Side-chain swaps in a nanobody against a TrkA-C domain-containing protein

The target, a TrkA-C domain-containing protein from Prevotellaceae (possibly a single domain of it): MSSSWFIVLGEMSVLFICLYWYLQHNHERKFAVVIEHDSIEGLTLGKVEELISRRFVVREIRLADSSNCIVHPDDDTVLHHGDHLLIQARPHEIEPIIAFLGQRENTTK

The starting binder, a 115-residue nanobody: QVQLQESGGGLVQAGGSLRLSCAASGSSPSRQLWTWYRQAPGKQREWVATMLSDGDTNYASSVEGRFTLSRDNAKNTVYLQMNSLKPEDTAVYYCNLYWDLKYYWGQGTQVTVSS

Backbone model:
């Protein structure tokens, strides 16, 4: 029996452990933000994405003046003060995104 | 570290004009969000106007048509041209920059409009 087979299995196990840690560390999370900065009023989603310059996705927007919700908003969607954004991003991106947009909403999803 | 320097405030009679300047050091001229706020004594801070790096602008309804934002990319400076000033425009005007995941604030410049 080749001893090189056991070396290959050992290396594969280390690679899987590293991949597992990488995926857990970078697992995207959903969180909600209320737009509270007046500087954001009237900007499109596309402009906000350019300004942040990080990878994230706005999944839904709940409008401030109604219970209506925009699912999968496009880049031309105009943002308003008091809108609630459901965002999906990596853990280390969450605080910069909140700081730019406004205030984290305590939402269970 | 980014620093902002406002200038151009002062005393002017109603109907007059002023131009405020805000110069940034330590930031690049791309992906900037420039914002002017103002705060009168005893009042909450009020948003005045916003400008993106690409030149898009938005104005508060109270100043639209009277105030104009512009920029000089070579100097990394934005200007707020304030025309047809009213006593209600009296406030400390603050320059604000969002760049590279942070907001930066100037120390403010006083604008006083006498009737």
């Amino acid at each position: 029996m080749s001893s090189s087979w056991f070396i290959v299995l050992g290396e594969m196990s280390v690679l899987f452990i590293c991949l597992y840690w990488y995926l857990q560390h970078n697992h995207e999370r959903k969180f909600a933000v209320v737009i509270e900065h007046d500087s954001i009023e009237g900007l499109t989603l596309g402009k906000v994405e350019e300004l942040i310059s990080r990878r994230f996705v706005v999944r839904e927007i709940r409008l401030a003046d109604s219970s209506n919700c925009i699912v999968h908003p496009d880049d031309d969607t105009v943002l308003h003060h008091g809108d609630h954004l459901l965002i999906q991003a990596r853990p280390h991106e969450i605080e910069p995104i909140i700081a730019f947009l406004g205030q984290r909403e305590n939402t269970t999803k | 570290q980014v620093q902002l320097q406002e200038s151009g405030g002062g005393l002017v009679q109603a109907g007059g004009s002023l131009r405020l300047s805000c110069a940034a050091s330590g930031s690049s001229p791309s992906r900037q969000l420039w914002t002017w706020y103002r705060q009168a004594p005893g009042k909450q801070r009020e948003w005045v106007a916003t400008m993106l790096s690409d030149g898009d602008t938005n104005y508060a309804s109270s100043v639209e048509g009277r105030f104009t934002l512009s920029r000089d990319n070579a100097k990394n400076t934005v200007y707020l041209q304030m025309n047809s000033l009213k006593p209600e425009d009296t406030a400390v005007y603050y320059c604000n920059l969002y760049w590279d995941l942070k907001y930066y604030w100037g120390q403010g410049t006083q604008v006083t409009v006498s009737s």

The site on the target spans His37 to Leu43, a stretch from Lys47 to Arg54, and a helix carrying Pro96, Ala99 and Phe100. It mixes hydrophobic side chains, such as Leu43, Leu51 and Phe100, with charged ones, such as Lys47 and Arg54. The starting nanobody meets it with all three CDR loops and the framework residue Trp47. Numbering is sequential along each chain and follows no antibody scheme.

Every structure and outcome here is a model's prediction, and none has been checked by experiment. Each mutant makes one swap in the running best, which at first is the starting nanobody.

1. Relative to the running best, Arg31Asp is predicted to strongly disfavor complex formation. In CDR1, Arg31 hydrogen-bonds to the target's Ser53 and packs against it, whereas the mutant has no reliable placement on the target. Aspartate is much shorter, oppositely charged and unable to donate a hydrogen bond, so it probably cannot stand in for arginine. The swap is dropped.

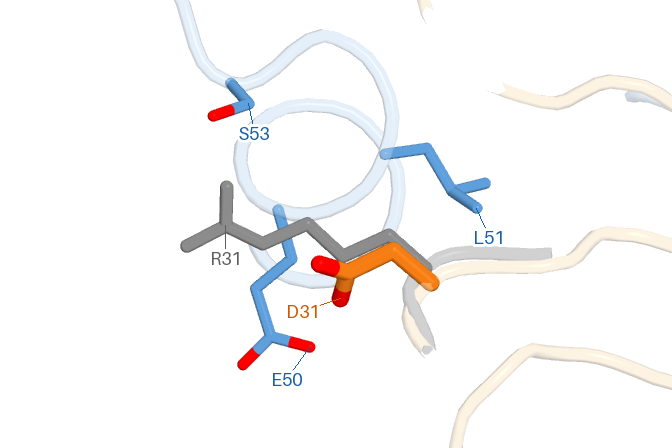
Arg31Asp laid onto the earlier pose near the target's Glu50, Leu51 and Ser53, with the old side chain gray, the new one orange and target residues blue. In every panel, a dashed line is a polar contact in that particular model; only those that persist from model to model count as bonds in the text.

2. Tyr103Arg underperforms the running best by a wide margin in the prediction. Tyr103, in CDR3, rests on the target's Phe100 and hydrogen-bonds to that residue's backbone. Arginine can donate hydrogen bonds, but it replaces a rigid aromatic ring with a flexible, charged chain, likely a poorer partner here. No dependable pose emerges, and tyrosine stays.

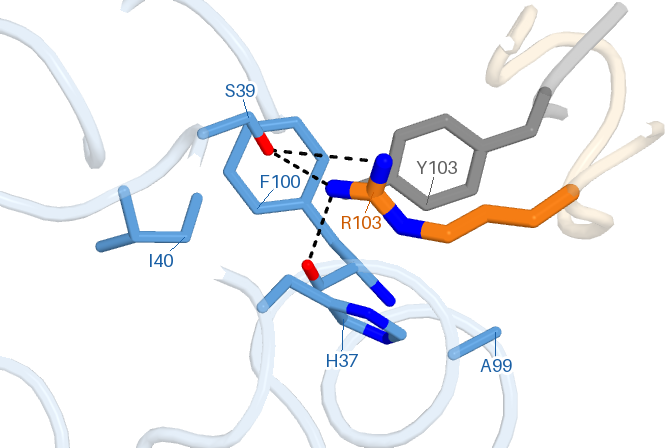
Tyr103Arg with the target's His37, Ser39, Ile40, Ala99 and Phe100.

3. Carrying Tyr103Ile, the modelled complex appears far less stable than the running best. Isoleucine is hydrophobic, but it is shorter than tyrosine and its side chain cannot hydrogen-bond to the backbone of the target's Phe100. The binder's position becomes uncertain, suggesting that hydrophobicity alone is not enough. The swap is discarded.

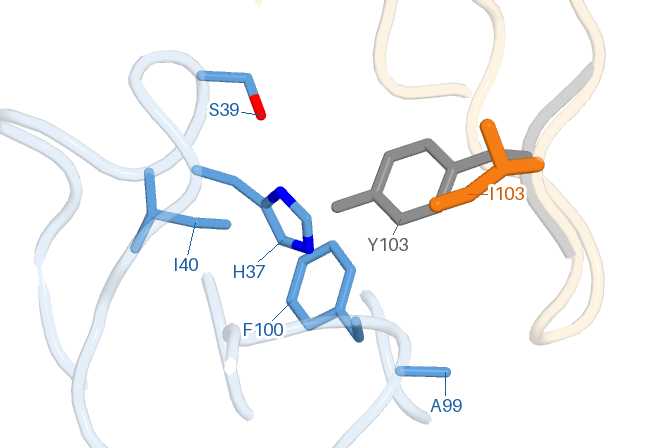
Tyr103Ile overlaid on the earlier pose, beside the target's His37, Ala99 and Phe100.

4. Leu101Ile is predicted to disfavor complex formation relative to the running best. Leu101, in CDR3, packs against the target's Arg54, and the mutant cannot be placed with confidence. Isoleucine has the same size but branches closer to the backbone, which may alter the fit in this version of the interface. Leucine is retained.

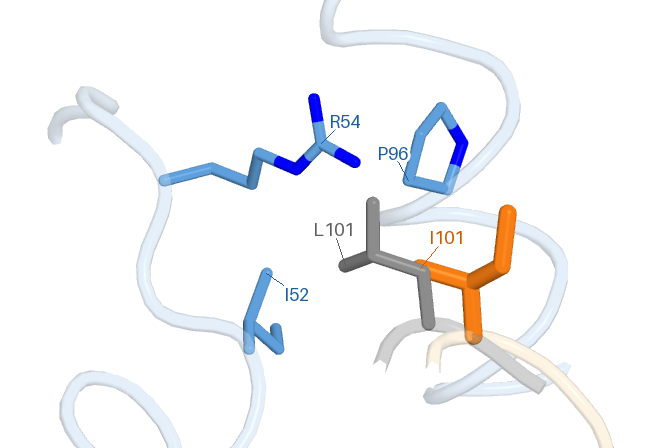
Leu101Ile with the target's Ile52, Arg54 and Pro96.

5. Leu52Trp falls far behind the running best in the modelling. The binder's Leu52, in CDR2, sits against the target's Leu43, Lys47 and Leu51, a patch formed by two leucines and a lysine's long hydrocarbon stem. With tryptophan, the model settles on no clear arrangement. The double ring is plausibly too bulky for this spot, and leucine stays.

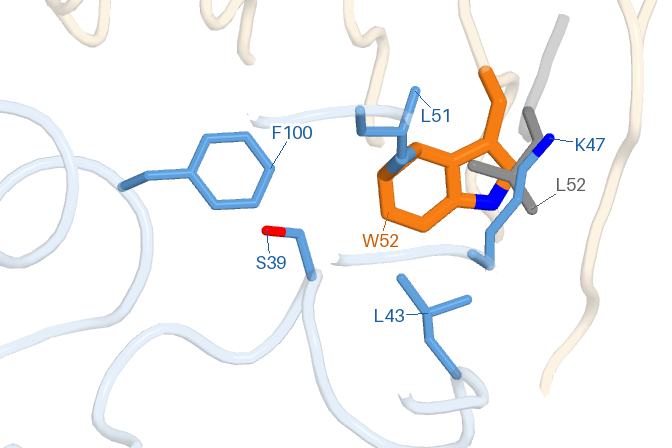
Leu52Trp among the target's Ser39, Leu43, Lys47, Leu51 and Phe100.

6. With Leu52Glu, the computed complex looks much less stable than the running best. Glutamate could in principle pair with the target's Lys47, but it also puts a charge against the target's Leu43 and Leu51, and no trustworthy pose results. Together with the tryptophan mutant, this suggests a need for a medium-sized, nonpolar side chain. The swap is set aside.

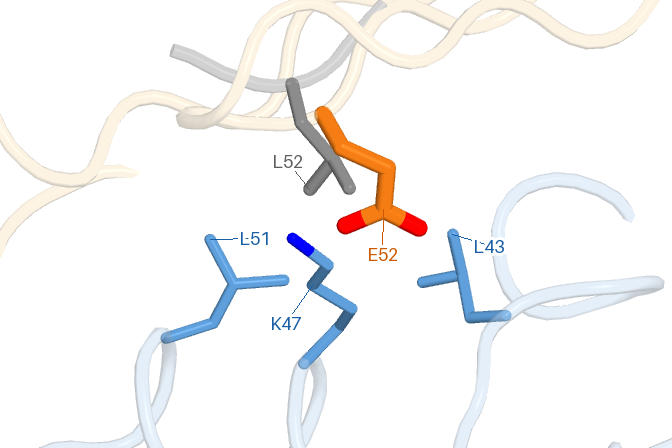
Leu52Glu superimposed on the earlier pose, near the target's Leu43, Lys47 and Leu51.

7. Compared with the running best, Tyr103His is expected to strongly disfavor complex formation. Histidine offers both an aromatic ring and hydrogen-bonding groups, but it is smaller than tyrosine. It may be unable to pack on the target's Phe100 and reach that residue's backbone at once. The pose is unresolved, and tyrosine remains.

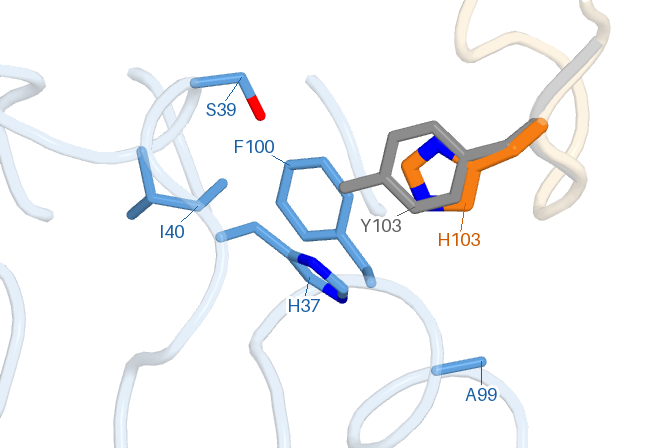
Tyr103His placed on the earlier pose, with the target's His37, Ile40 and Phe100.

8. Thr50Ala is predicted to underperform the running best badly. Thr50, in CDR2, only grazes the target's Ser39, yet trimming it to alanine leaves no convincing pose. So light a contact does not explain so large a loss. The swap is not kept.

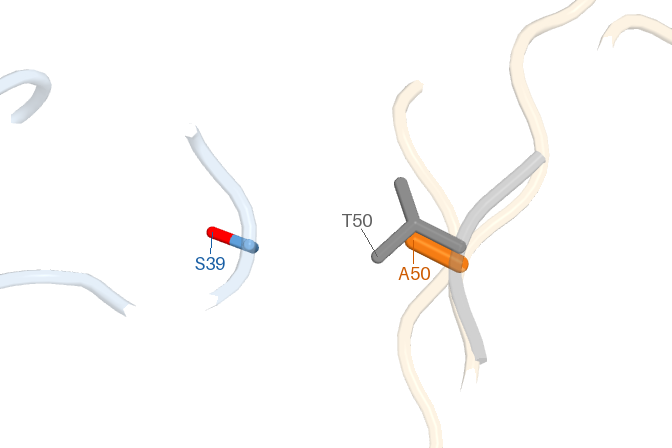
Thr50Ala next to the target's Ser39.

9. Carrying Asn58Ala, the modelled complex appears less stable than the running best. Asn58, also in CDR2, brushes the target's loop at Glu41, Gly42 and Leu43, and the alanine mutant's placement is doubtful. Reach and polar groups may be useful beside this loop, and alanine offers neither. The running best is unchanged.

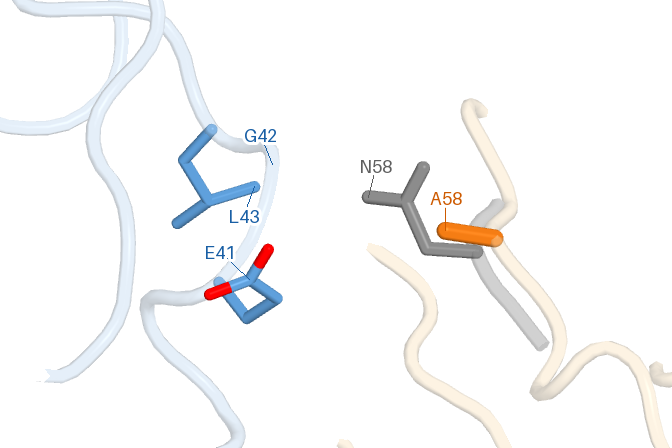
Asn58Ala beside the target's Glu41, Gly42 and Leu43.

10. Tyr103Phe is predicted to sharply disfavor complex formation relative to the running best, and it yields no secure pose. This swap keeps the ring and removes only the hydroxyl, making it the cleanest test of the position. The likely lesson is that the hydroxyl supplies an important hydrogen bond to the backbone of the target's Phe100. Tyrosine is kept.

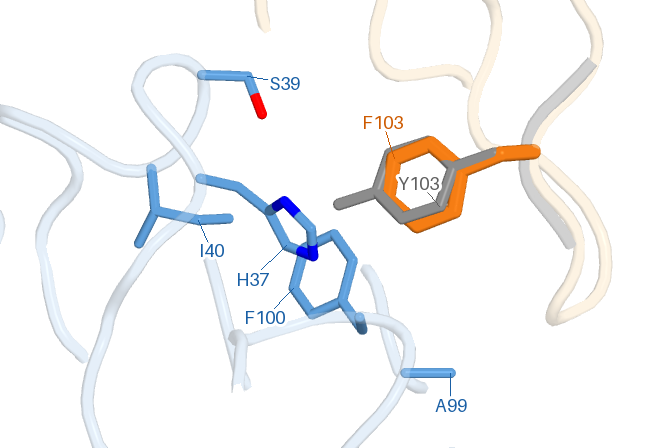
Tyr103Phe laid over the earlier pose, near the target's His37, Ala99 and Phe100.

11. Asn58Arg outperforms the running best in the prediction. Where asparagine made only glancing contact, arginine packs on the target's Glu41 and hydrogen-bonds to the backbone of the target's Ser39 and Glu41. Its length and multiple donors seem well suited to backbone carbonyls. Elsewhere, the binder's Asp100 gains a salt bridge with the target's Arg54, while the binder's Leu33 and Leu52 lose contact with the target's Leu43 and Leu51, respectively. This mutant becomes the running best.

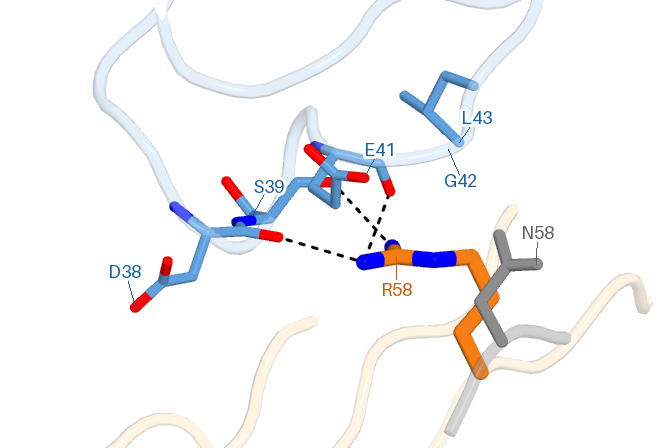
Asn58Arg with the target's Asp38, Ser39, Glu41, Gly42 and Leu43.

12. With Asp56Trp, the computed complex appears more stable than the running best. This CDR2 position gives up a salt bridge with the target's Lys47 and instead packs on the target's Gly42 and Leu43. The binder's Leu52 also regains the target's Leu51. Glycine leaves room for a broad ring, and covering this surface plausibly outweighs the lost charge pair, especially as the binder's Asp54 still pairs with that lysine. The swap is carried forward alongside Asn58Arg.

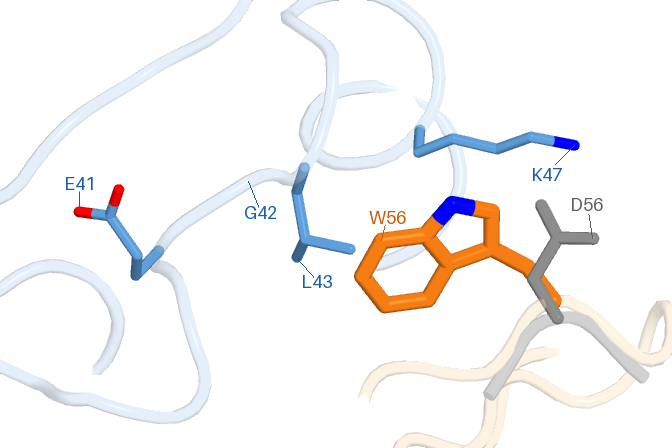
Asp56Trp with the target's Glu41, Gly42, Leu43 and Lys47.

13. Relative to the running best, Tyr98Trp is predicted to favor complex formation. Like tyrosine, tryptophan at this CDR3 position packs on the target's Leu51 and Phe100, but it adds a hydrogen bond to the Leu51 backbone, presumably through its ring NH. That combination seems to outweigh the loss of the salt bridge between the binder's Asp100 and the target's Arg54. Trp98 joins Trp56 and Arg58 in the running best.

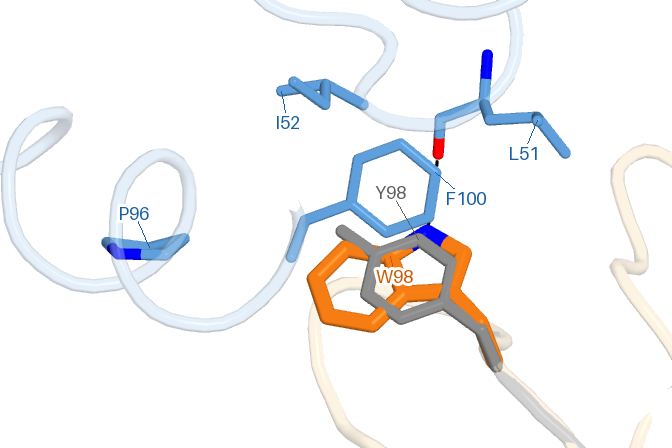
Tyr98Trp with the target's Leu51, Ile52, Pro96 and Phe100.

14. Lys102Thr roughly matches the running best in the modelling. Neither lysine nor threonine keeps up any contact with the target from this CDR3 position, which probably explains why changing its length and charge matters so little. The swap is not adopted.

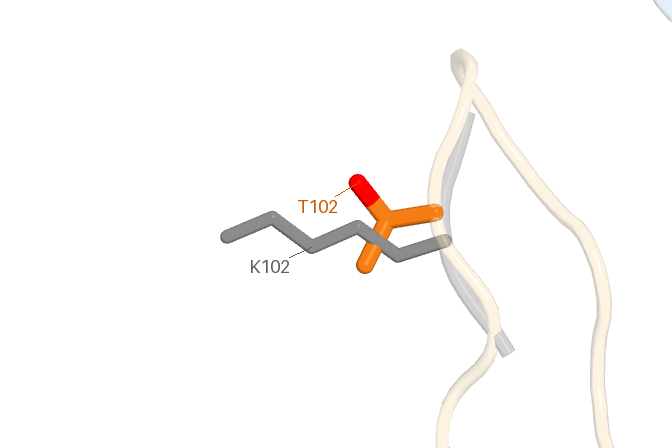
Lys102Thr, with no target residue near enough to be drawn.

15. Carrying Ser30Ile, the modelled complex appears about as stable as the running best. Neither side chain consistently touches the target from this part of CDR1, so the added hydrophobic surface has no partner. The binder's neighboring Arg31 stops packing on the target's Ser53, at little apparent cost. Serine stays.

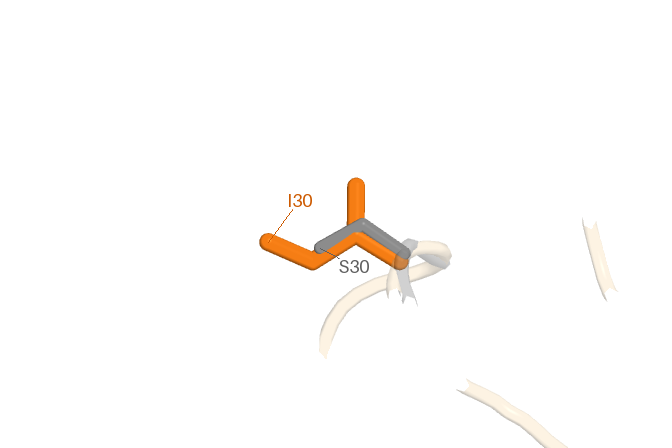
Ser30Ile, with no target residue within drawing range.

16. Leu101Ile, now made in the current running best, is predicted to leave complex formation essentially unaffected. By this stage Leu101 packs on the target's Ile52, Arg54 and Pro96, and isoleucine keeps only Pro96. In exchange, the binder's Trp98 reaches the target's Ile52, and the binder's Trp47 and Thr50 engage the target's Ser39 through packing and a backbone hydrogen bond, respectively. The binder's Arg31 again loses its packing on the target's Ser53. The same swap was harmful in mutant 4, so the improved interface may absorb it more easily. Leucine is retained.

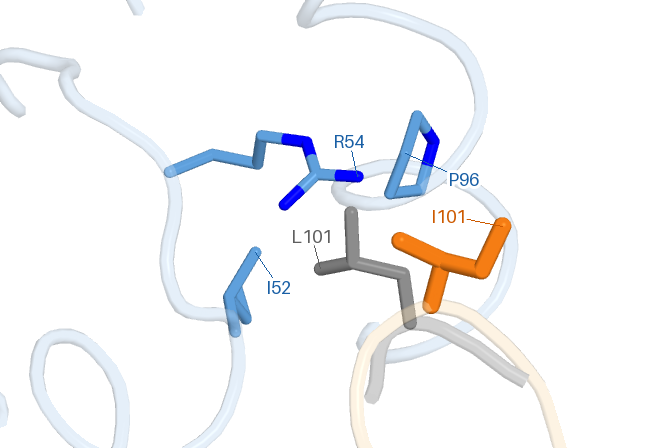
Leu101Ile in the later design, with the target's Ile52, Arg54 and Pro96.

17. Leu101Phe is computed to stand about level with the running best. The larger ring keeps leucine's contacts with the target's Ile52, Arg54 and Pro96 and extends to its Glu93 and Ile97. The salt bridge from the binder's Asp100 to the target's Arg54 returns, but the binder's Tyr103 loses the packing it has by now acquired on the target's His37. Wider contact brings no net gain here, and the swap is left out.

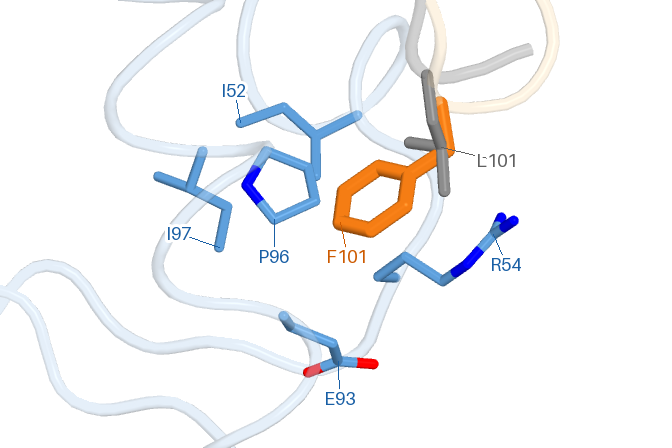
Leu101Phe with the target's Ile52, Arg54, Glu93, Pro96 and Ile97.

18. With Thr50Glu, the predicted complex looks about as stable as the running best. Glutamate packs on the target's Ser39, which threonine only skims, and the binder's Trp56 gains contact with the target's Lys47. Meanwhile, the binder's Thr35 and Asp54 lose their packing on Ser39 and salt bridge to Lys47, respectively. Gains and losses seem to cancel, and threonine stays.

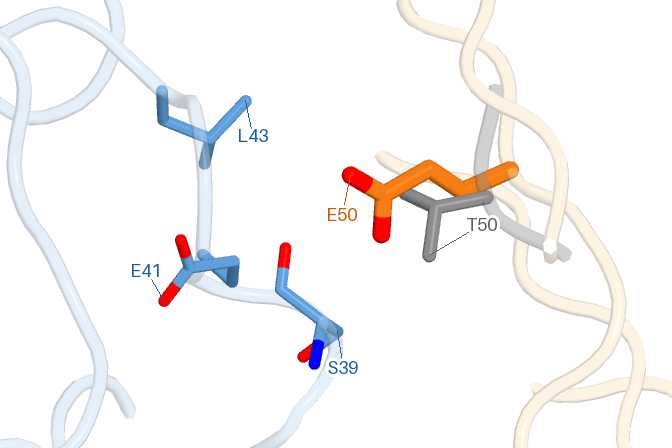
Thr50Glu with the target's Ser39, Glu41 and Leu43.

The best design overall is Asp56Trp/Asn58Arg/Tyr98Trp: QVQLQESGGGLVQAGGSLRLSCAASGSSPSRQLWTWYRQAPGKQREWVATMLSDGWTRYASSVEGRFTLSRDNAKNTVYLQMNSLKPEDTAVYYCNLWWDLKYYWGQGTQVTVSS

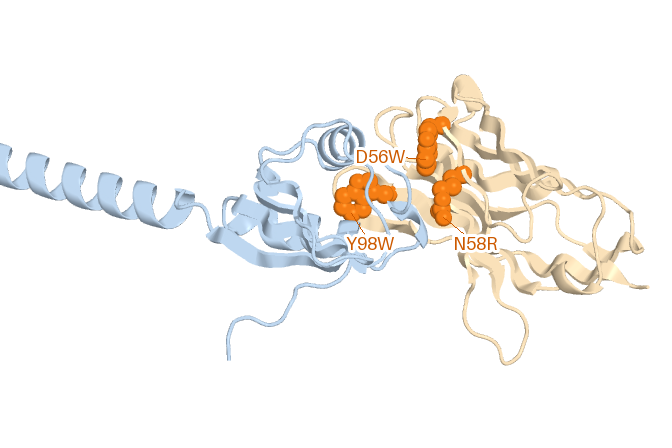
The whole final complex, with the target pale blue, the binder pale orange and the side chains that differ from the start as orange spheres.

This design is predicted to form a far more favorable complex than the starting nanobody, with a confidently modelled interface. Its Arg58 still packs on the target's Glu41, although its backbone hydrogen bond now goes to the target's Asp38.

Against this target, the predictions favor covering hydrophobic surface while hydrogen-bonding to the backbone. Around the target's Leu51 and Phe100, the binder's Trp98 and Tyr103 each do both, with Leu33 packing alongside. Over the target's Asp38 to Leu43, the favored side chains are a broad aromatic ring at binder position 56 and a long hydrogen-bond donor at 58. The binder's Leu52 supplies a compact nonpolar contact, its Arg31 reaches the target's Ser53, and its Asp54 pairs with the target's Lys47, though salt bridges often prove expendable.

In the improved design, binder position 101 accepts leucine, isoleucine or phenylalanine, and positions 30, 50 and 102 each tolerate the one swap made there. The predictions argue against aspartate at 31, alanine at 50 or 58, a bulky or acidic residue at 52, and every tested replacement for Tyr103, even phenylalanine.